# Mutating a nanobody against a DUF1844 domain-containing protein

The target was a DUF1844 domain-containing protein from the Bacteroidota/Chlorobiota group: MEHNTNEILFLQLVMQNQQIAIMSMGKLKHPVTDKIERNLELAKISIDTLDMLKVKTKGNLSEYEEKFLDEVIRELKLNYVEEVNKDQGKGEKEMGEKENNEEKKEEK

The starting binder was a nanobody (VHH) of 116 residues: QLQLVESGGGLVQAGGSLRLSCTASGSTGFMGWFRQGPGKEREFVAVINVITGSTYYVDSVKGRFTISRDNAKNTLYLQMNSLKSEDTAVYYCAALASSPFTYFYWGKGTRVTVSS

Here is the predicted structure of the unmutated complex.
Amino acid sequence: MEHNTNEILFLQLVMQNQQIAIMSMGKLKHPVTDKIERNLELAKISIDTLDMLKVKTKGNLSEYEEKFLDEVIRELKLNYVEEVNKDQGKGEKEMGEKENNEEKKEEK
Amino acid sequence: QLQLVESGGGLVQAGGSLRLSCTASGSTGFMGWFRQGPGKEREFVAVINVITGSTYYVDSVKGRFTISRDNAKNTLYLQMNSLKSEDTAVYYCAALASSPFTYFYWGKGTRVTVSS
């Protein structure tokens, strides 16, 4: 029976959420449109879901289940922070430019 | 529908090596290897994230098994070195299709027998 163990079902659930997060960060083409689609809110929801799984399963995972989940979460959070920094860096750049213009304006 | 075709299983003496291959018919996200030993449940062996290249192994195979993938050929490999009798199992290739809301697709398995 191909999906009859809790361990296989758990790993499948983790990988499904990881795949959604990766796709939502623009790192995997959408399977229907064959286009890169970016939705950081959906990526965050998928990562939060994995964090919730870690909390709800604490003390009930095998060694390799726990290690796999931990590494998946860590890797996704690193990628998510990178993606957020791209947006924040763009916003910080725009904000910094406005501040510089305001300072020049005041000097005049 | 995603199809997975495995090869490379066989009989090998303890301390020997084998290389398993699995070719997927379509685009995949994760690919990995599971195994089922005699009288045991199917267990995780190794998985690779096909986008990031990150690899994950069960502790009992670390340092002996190496998972890798040829993205151009959509083919997954498992290099098994320093084989032990406890590695005797049917090895299954598993993958998620790229589509969201999919489940594991499984190969039919390839038998690995390690004799002393």
């Amino acid at each position: 029976m191909e999906h009859n163990t809790n361990e296989i079902l758990f790993l499948q659930l983790v990988m499904q959420n990881q795949q959604i997060a990766i796709m939502s960060m623009g790192k995997l083409k959408h399977p229907v449109t064959d286009k890169i689609e970016r939705n950081l809110e959906l990526a965050k929801i998928s990562i939060d879901t994995l964090d919730m799984l870690k909390v709800k399963t604490k003390g009930n995972l095998s060694e390799y289940e726990e290690k796999f989940l931990d590494e998946v979460i860590r890797e996704l959070k690193l990628n998510y922070v990178e993606e957020v920094n791209k947006d924040q860096g763009k916003g910080e750049k725009e904000m910094g430019e406005k501040e510089n213009n305001e300072e020049k304006k005041e000097e005049k | 529908q995603l199809q997975l075709v495995e090869s490379g299983g066989g009989l090998v003496q303890a301390g020997g090596s084998l290389r398993l291959s699995c070719t997927a018919s379509g685009s995949t996200g994760f690919m990995g290897w599971f195994r089922q030993g005699p009288g045991k449940e199917r267990e995780f062996v190794a998985v690779i994230n096909v986008i990031t290249g990150s690899t994950y192994y069960v502790d009992s195979v670390k340092g002996r098994f190496t998972i890798s993938r040829d993205n151009a050929k959509n083919t997954l490999y498992l290099q098994m070195n320093s084989l032990k009798s406890e590695d005797t199992a049917v090895y299954y290739c598993a993958a998620l299709a790229s589509s969201p809301f999919t489940y594991f697709y499984w190969g039919k398995g390839t038998r690995v027998t390690v004799s002393s």

The site was mostly helical. Target Ile8, Leu11 and Met15 offered hydrophobic surface beside the polar Gln12, Gln16, Gln18 and Gln19, followed by Ile22, Met23 and a loop containing Leu28, His30 and Pro31. Another helical stretch of the target supplied Tyr64, Phe68 and several charged residues, including Glu71 and Glu75.

All structures and binding effects were computed with a model, not measured. Each candidate was made from the template, meaning the best design so far. Numbering runs sequentially along each chain and follows no antibody scheme.

## Candidate 1: I51M, S54Y and F104Q

Binder Ile51 lay against target Ile22 and Leu28, and binder Ser54 hydrogen-bonded to target Glu75. Binder Phe104 covered target Ile8, Gln12 and Met15, with a backbone hydrogen bond to that glutamine.

Together, the mutations were predicted to weaken the interaction, and the template stayed. No reliable pose emerged. Replacing a ring with a polar amide may have cost hydrophobic packing, but any of the three could have been responsible.

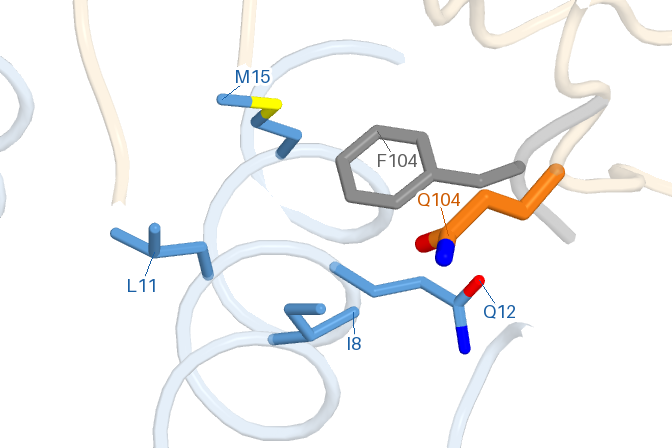
F104Q laid onto the earlier design's pose, with the old side chain gray, the new one orange, and target Ile8, Leu11, Gln12 and Met15 blue. These views use one predicted model apiece and draw its polar contacts as dashes; the text goes by what most predictions agree on, which may be fewer bonds.

## Candidate 2: F101P

Binder Phe101, in the long third binding loop (CDR3), had no lasting contact with the target.

The modelled interface with F101P was likely about as good as the template's, and the mutation was not kept. Proline made no lasting contact either, which may explain the tie, although binder Val58 lost touch with target Tyr64.

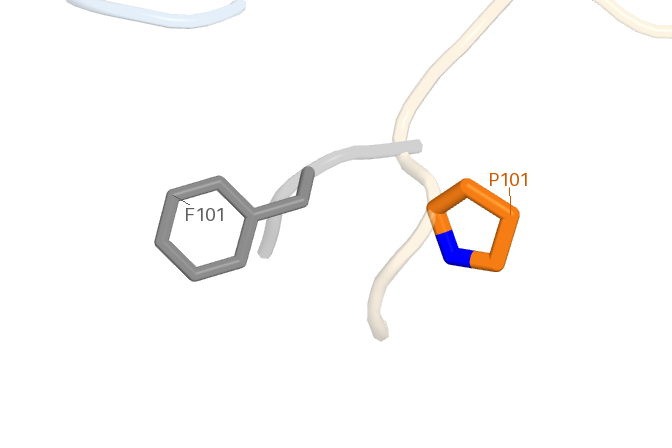
F101P, with no target residue near enough to be drawn.

## Candidate 3: F30N

Binder Phe30, in the first binding loop, rested on target Met15 and Gln18.

With F30N, predicted affinity stayed about where it was, so the template was unchanged. Asparagine still touched target Met15 and hydrogen-bonded to target Gln18, while binder Arg42 gained a backbone hydrogen bond to target Asn4. The polar bonds plausibly made up for the lost ring.

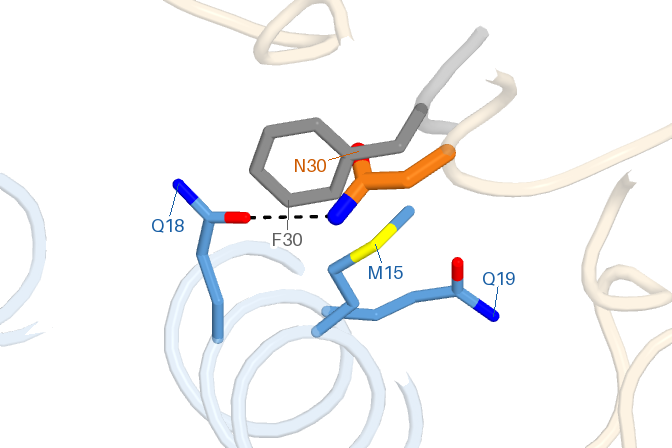
F30N beside target Met15, Gln18 and Gln19.

## Candidate 4: G29Q

Binder Gly29 only grazed target Gln19.

The binder with G29Q was predicted to underperform the template and was dropped. It could not be placed with confidence. A long side chain may have been hard to fit where glycine had needed almost no room.

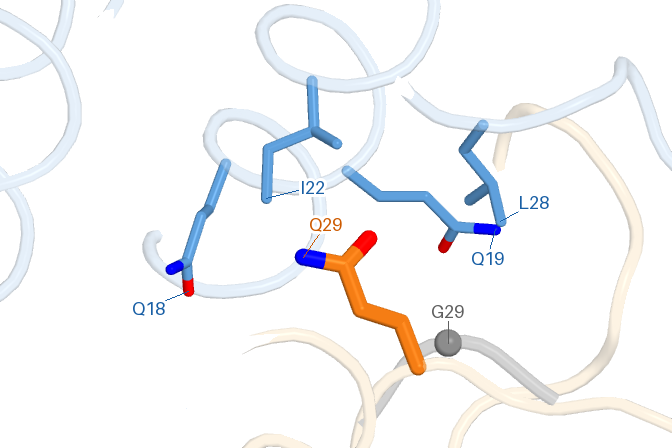
G29Q with target Gln18, Gln19, Ile22 and Leu28.

## Candidate 5: L96Y, S99P and Y103R

In CDR3, binder Leu96 contacted target Met15 and Gln16, binder Ser99 made a backbone hydrogen bond to target Gln19, and binder Tyr103 leaned on target Gln12.

The prediction classed this variant as strongly affinity-lowering, and it was set aside without a dependable pose. Proline restricts the backbone and lacks an amide hydrogen, so it may have disturbed the loop, but the added bulk at 96 or charge at 103 could also have mattered.

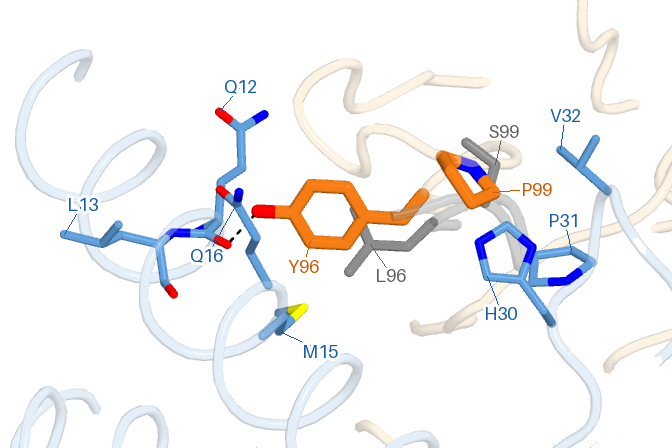
L96Y and S99P with target Gln12, Leu13, Met15, Gln16, His30, Pro31 and Val32.

## Candidate 6: Y103Q

Here binder Tyr103, which lay against target Gln12, was changed alone.

Carrying Y103Q, the binder formed a weaker predicted interaction than the template, which was retained. The pose was uncertain, so no contacts were available to explain the loss.

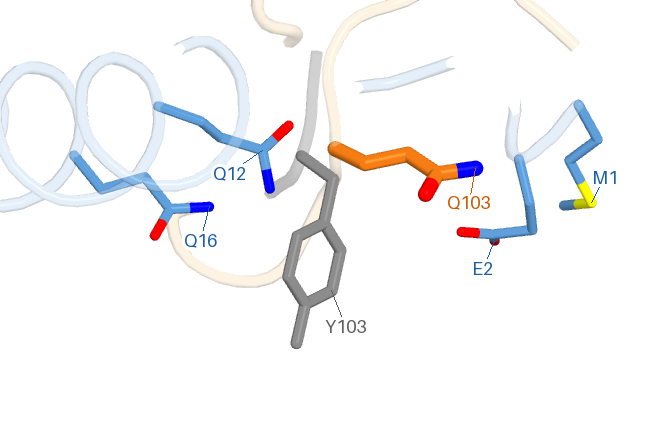
Y103Q with target Met1, Glu2, Gln12 and Gln16.

## Candidate 7: G29S and T102N

Binder Gly29 just reached target Gln19, and binder Thr102 made a backbone hydrogen bond to target Gln16.

The pair was predicted to leave the interaction essentially alone and was not adopted. Both new side chains hydrogen-bonded to target Gln19, the serine also packed against it, and the backbone bond survived. Polar groups give up bonds to water when they pair, which may be why the additions brought no clear gain.

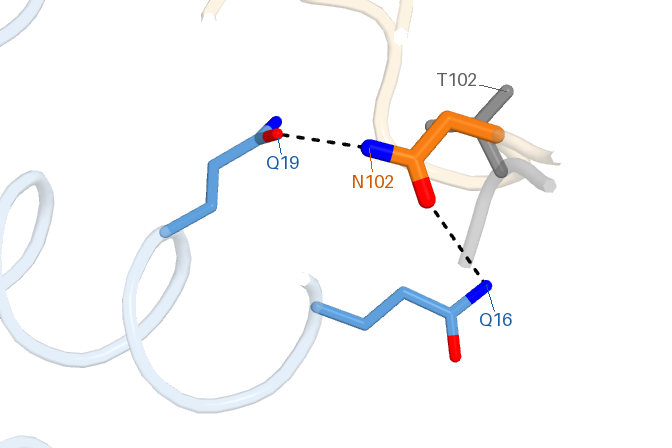
T102N beside target Gln16 and Gln19.

## Candidate 8: S98I and F104I

Binder Ser98 held target Gln19 through a backbone hydrogen bond, while binder Phe104 sat over target Ile8, Gln12 and Met15.

The computed interface was far worse than the template's, and the pair was rejected. No trustworthy pose was found. Isoleucine branches close to the backbone and may have crowded position 98, replaced the flat ring at 104 poorly, or both.

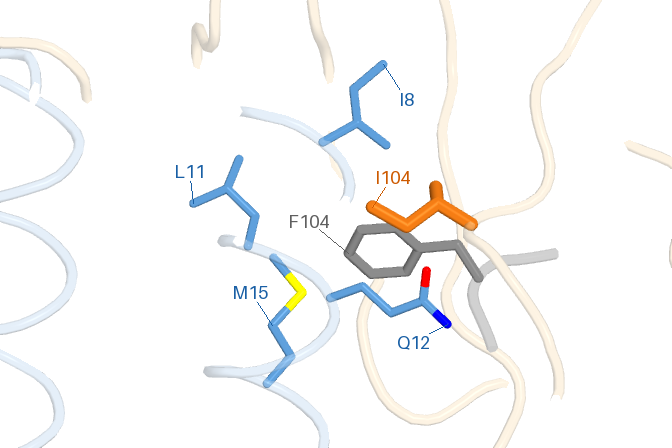
F104I with target Ile8, Leu11, Gln12 and Met15.

## Candidate 9: N49Y

Binder Asn49 made only glancing contact with target Gln18 and Ile22.

With N49Y, predicted affinity fell, and the template stood. The variant had no well-defined pose. An aromatic ring was perhaps too large to fit here without disturbing neighbouring contacts.

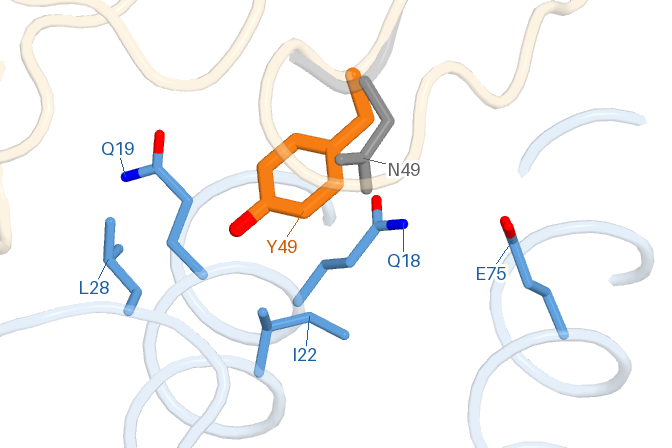
N49Y with target Gln18, Gln19, Ile22, Leu28 and Glu75.

## Candidate 10: S54D and Y56D

Binder Ser54 and Tyr56 both hydrogen-bonded to target Glu75, and the tyrosine also lay against target Phe68 and Glu71.

This binder was predicted to fall far short of the template and was discarded. Although no pose was reliable, chemistry suggested a reason: the mutations put two negative charges near the target's glutamates and removed a packing ring.

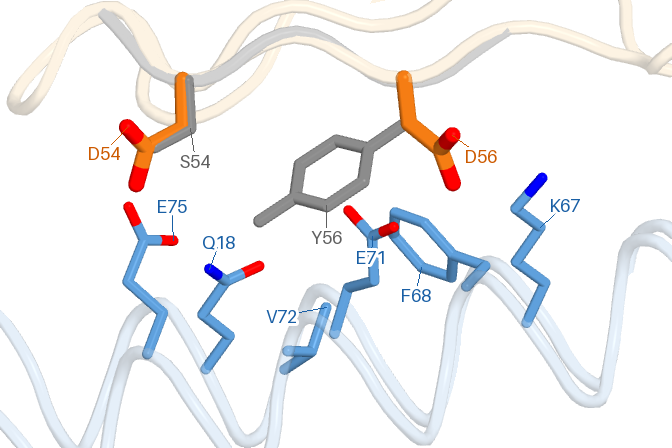
Y56D and S54D laid onto the earlier design's pose, with target Gln18, Lys67, Phe68, Glu71, Val72 and Glu75.

## Candidate 11: T52L and F101P

Binder Thr52, in the second binding loop, brushed target Glu75. Binder Phe101 had no steady partner.

The variant was predicted to be affinity-enhancing and became the template. Binder Leu52 packed against target Ile22 and Glu75, while the proline still made no lasting contact. Since F101P alone had been neutral, leucine's longer hydrophobic reach was the likelier source of the gain, though the two may have cooperated.

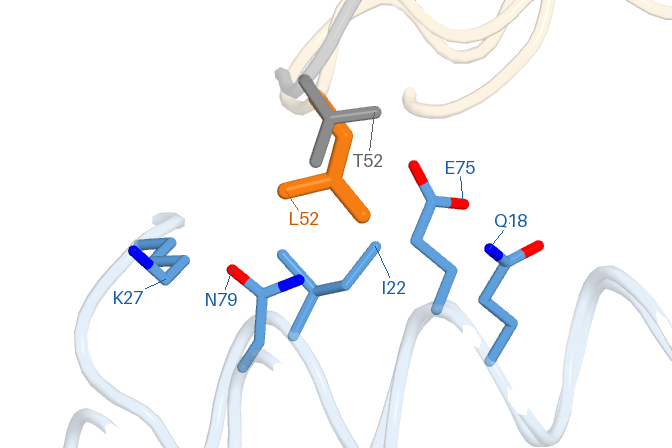
T52L with target Gln18, Ile22, Lys27, Glu75 and Asn79.

## Candidate 12: F30N

Binder Phe30 still rested on target Met15 and Gln18 in the template containing T52L and F101P.

Carrying F30N, this binder formed a stronger predicted interaction, and the mutation was carried forward. Asparagine again touched target Met15 and hydrogen-bonded to target Gln18, but now binder Asn49 bonded to that glutamine too. This second bond may explain why a previously neutral mutation helped in a new background.

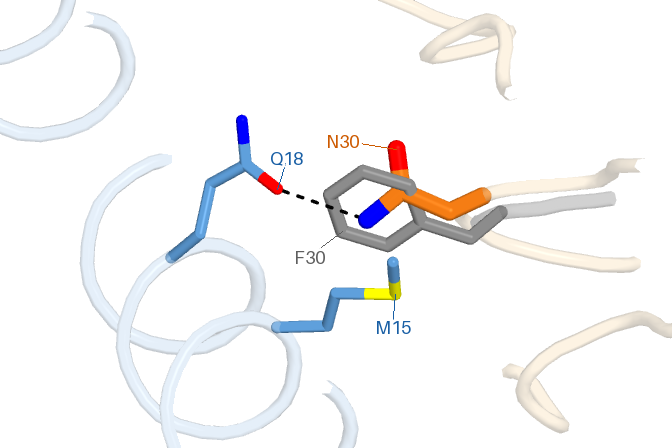
F30N beside target Met15 and Gln18.

## Candidate 13: T28V, L96M and S99Y

Binder Thr28 had no persistent target contact. In this template, binder Leu96 touched target Met15, Gln16 and Gln19, and binder Ser99 touched target Pro31.

These mutations were predicted to strengthen the interaction, and all three entered the template. Binder Val28 made no steady contact, binder Met96 lay along target Gln12, Met15 and Gln16, and binder Tyr99 spanned target Met23, His30 and Pro31. Binder Phe44 gained a backbone hydrogen bond to target Glu7, and binder Pro101 met target Gln19. Some contacts lapsed, including the bond from binder Asn49 to target Gln18. The broad ring and flexible methionine plausibly fitted the surface better, but neither was tested alone.

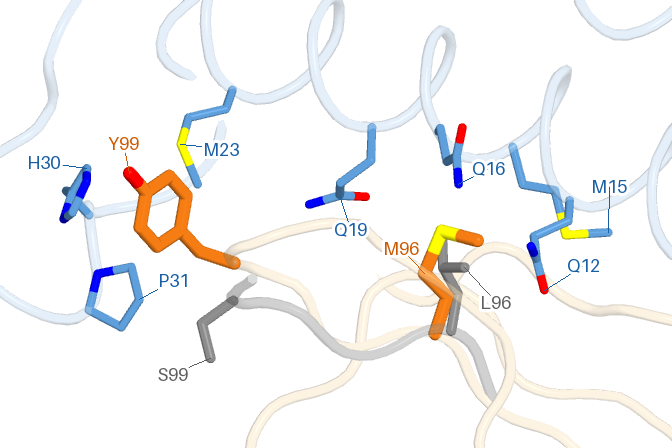
L96M and S99Y with target Gln12, Met15, Gln16, Gln19, Met23, His30 and Pro31.

## Candidate 14: S98G and F104W

Binder Ser98 made its backbone bond to target Gln19. Binder Phe104 now covered target Ile8, Leu11, Gln12 and Met15 and retained its own backbone bond.

The modelled interface was much poorer than the template's, so neither mutation was kept. Tryptophan touched only target Gln12 and Met15, and glycine merely skimmed target Met23 and Pro31. Both backbone bonds vanished, as did the one to target Glu7, although binder Met96 gained one to target Gln19. An oversized ring, a looser loop or both may have been at fault.

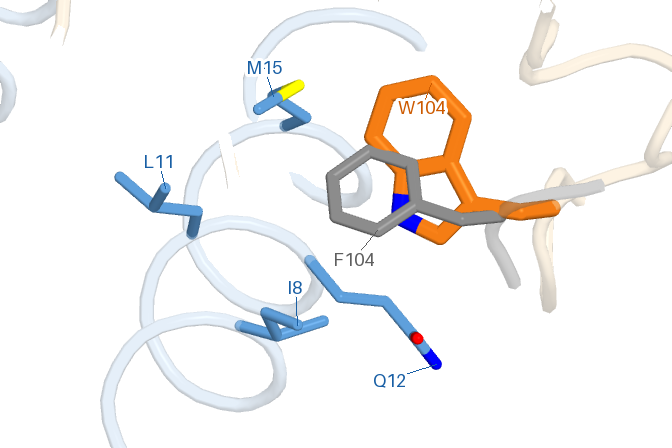
F104W with target Ile8, Leu11, Gln12 and Met15.

## Candidate 15: S98A and Y103A

Alanines replaced binder Ser98, backbone-bonded to target Gln19, and binder Tyr103, which leaned on target Gln12.

This binder was predicted to roughly match the template, which stayed in place. Binder Ala98 preserved the backbone bond, suggesting that the serine hydroxyl was dispensable. Binder Ala103 scarcely reached target Gln12 and Gln16. The ring therefore seemed unnecessary here, and its removal was not an obvious explanation for the earlier Y103Q result.

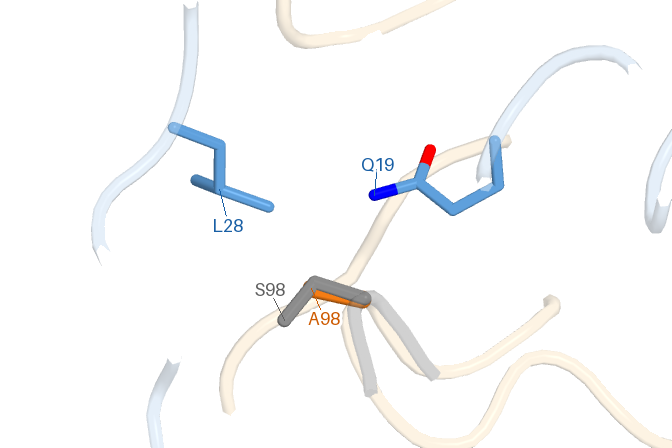
S98A with target Gln19 and Leu28.

## Candidate 16: G29S

Binder Gly29 was still only lightly in touch with target Gln19.

G29S was computed to be affinity-preserving and was not taken up. Serine packed against that glutamine, and contacts appeared with target Leu28 and Glu2, but binder Phe34, Glu41 and Arg42 lost contacts with target Ile8 or Thr5. Position 29 apparently had room for a small side chain without profiting from it.

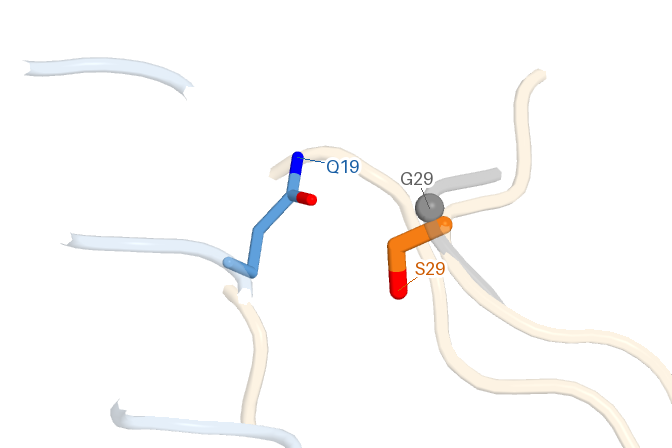
G29S beside target Gln19.

## Candidate 17: P101L

Binder Pro101 rested against target Gln19.

Carrying P101L, the binder formed a far weaker predicted interaction, so proline stayed. Leucine touched target Gln16 and Ile20 instead. The backbone bond to target Glu7 was lost, although binder Asn49 and Ile51 regained contacts. Phenylalanine and proline had been interchangeable in the starting design, so proline's rigidity may have become important as the surrounding loop changed, or leucine may have fitted particularly badly.

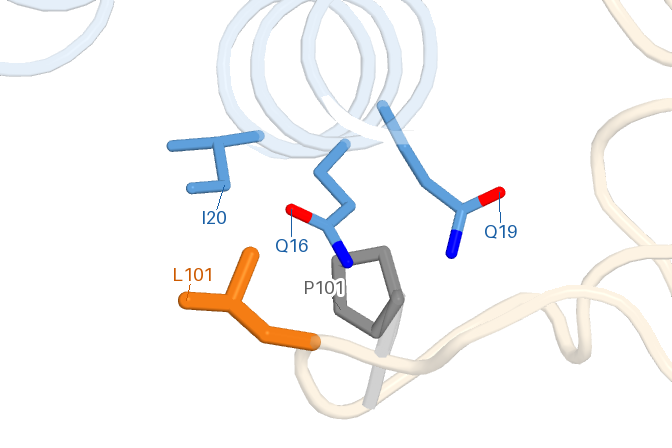
P101L with target Gln16, Gln19 and Ile20.

## Candidate 18: N49F, Y99R and Y103L

Binder Asn49 grazed target Gln18 and Ile22, binder Tyr99 covered target Met23, His30 and Pro31, and binder Tyr103 touched target Gln12.

The combination was predicted to weaken the interaction greatly and was rejected. Binder Phe49 reached target Met15, Gln18, Phe68 and Val72, but binder Arg99 held only target Pro31 and Val32, and binder Leu103 made little contact. Binder Ser98 and Phe44 lost their backbone bonds, while binder Asn30 gained hydrogen bonds. The new contacts seemed to come at the expense of better ones, though no single mutation could be blamed.

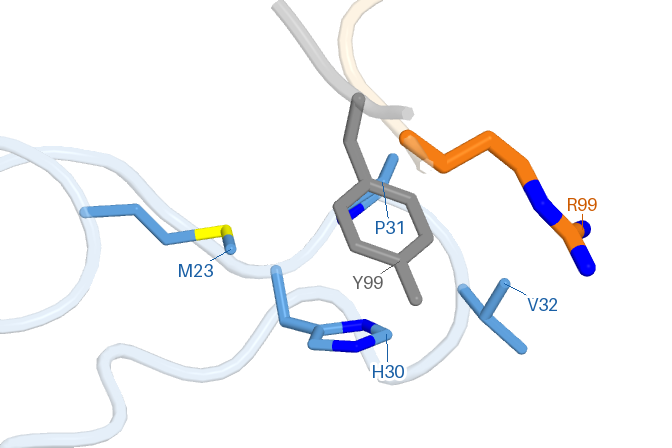
Y99R with target Met23, His30, Pro31 and Val32.

## Candidate 19: Y56W and F104N

Binder Tyr56 lay against target Phe68 and Glu71, and binder Phe104 covered target Ile8, Leu11, Gln12 and Met15.

With this pair, predicted affinity fell sharply, and the template was retained. The pose shifted, placing binder Trp56 against target Glu7, Leu11, Tyr64 and Phe68, while binder Asn104 had no stable contact. Binder Phe34 left target Leu11, and the backbone bond to target Glu7 disappeared. Losing one ring and enlarging another probably combined to unseat the binder.

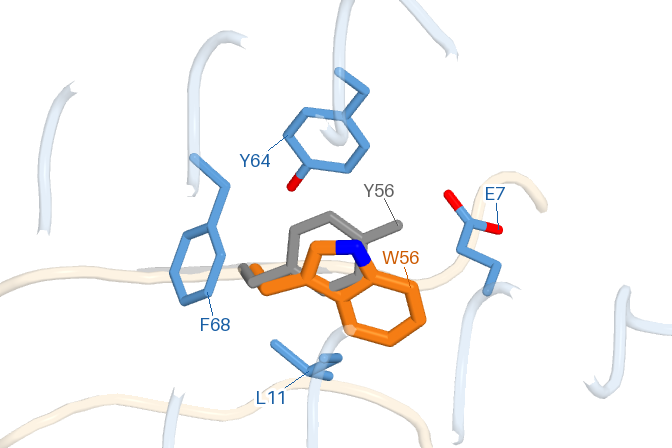
Y56W, with the old binder laid onto the new pose, beside target Glu7, Leu11, Tyr64 and Phe68.

## The final design

Candidate 13 was the best overall. It carried T28V, F30N, T52L, L96M, S99Y and F101P, had a confidently modelled interface, and was predicted to bind far better than the starting nanobody.

Its sequence was: QLQLVESGGGLVQAGGSLRLSCTASGSVGNMGWFRQGPGKEREFVAVINVILGSTYYVDSVKGRFTISRDNAKNTLYLQMNSLKSEDTAVYYCAAMASYPPTYFYWGKGTRVTVSS

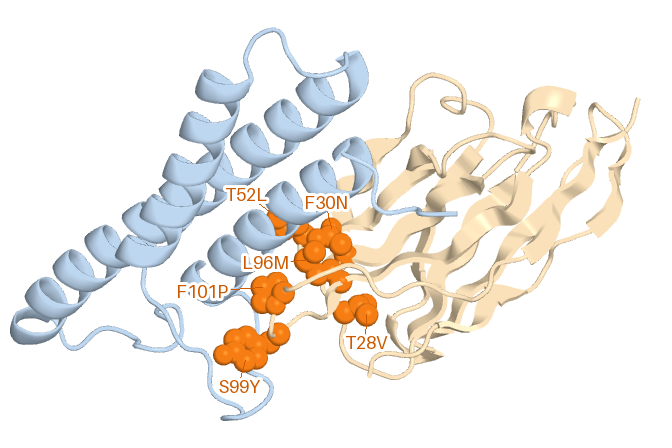
The whole final complex, with the target pale blue, the binder pale orange and the side chains that differ from the start as orange spheres.

## What this target wants from a binder

The predictions favored hydrophobic cover for target Ile8, Leu11 and Met15, supplied by binder Phe104 and Met96 together with the framework residues Phe34, Phe44, Val47 and Trp106. Every candidate that replaced binder Phe104 fared worse, although each carried other mutations too.

Around that core, the favored binder had Asn30 to hydrogen-bond with target Gln18, Leu52 to reach target Ile22, and an aromatic Tyr99 across target Met23, His30 and Pro31. It kept the uncharged Ser54 and Tyr56 facing the target's acidic helical stretch. Its CDR3 held Pro101 and made backbone bonds to target Gln12, Gln16 and Gln19, with serine or alanine acceptable at binder position 98.

As single mutations, the predictions disfavored a long glutamine at binder position 29, a bulky tyrosine at 49, leucine at 101 and glutamine at 103. They also disfavored paired aspartates at 54 and 56. Overall, they favored designs that extended packing while preserving the hydrophobic core and the CDR3 backbone bonds, and extra hydrogen bonds alone did not guarantee a gain.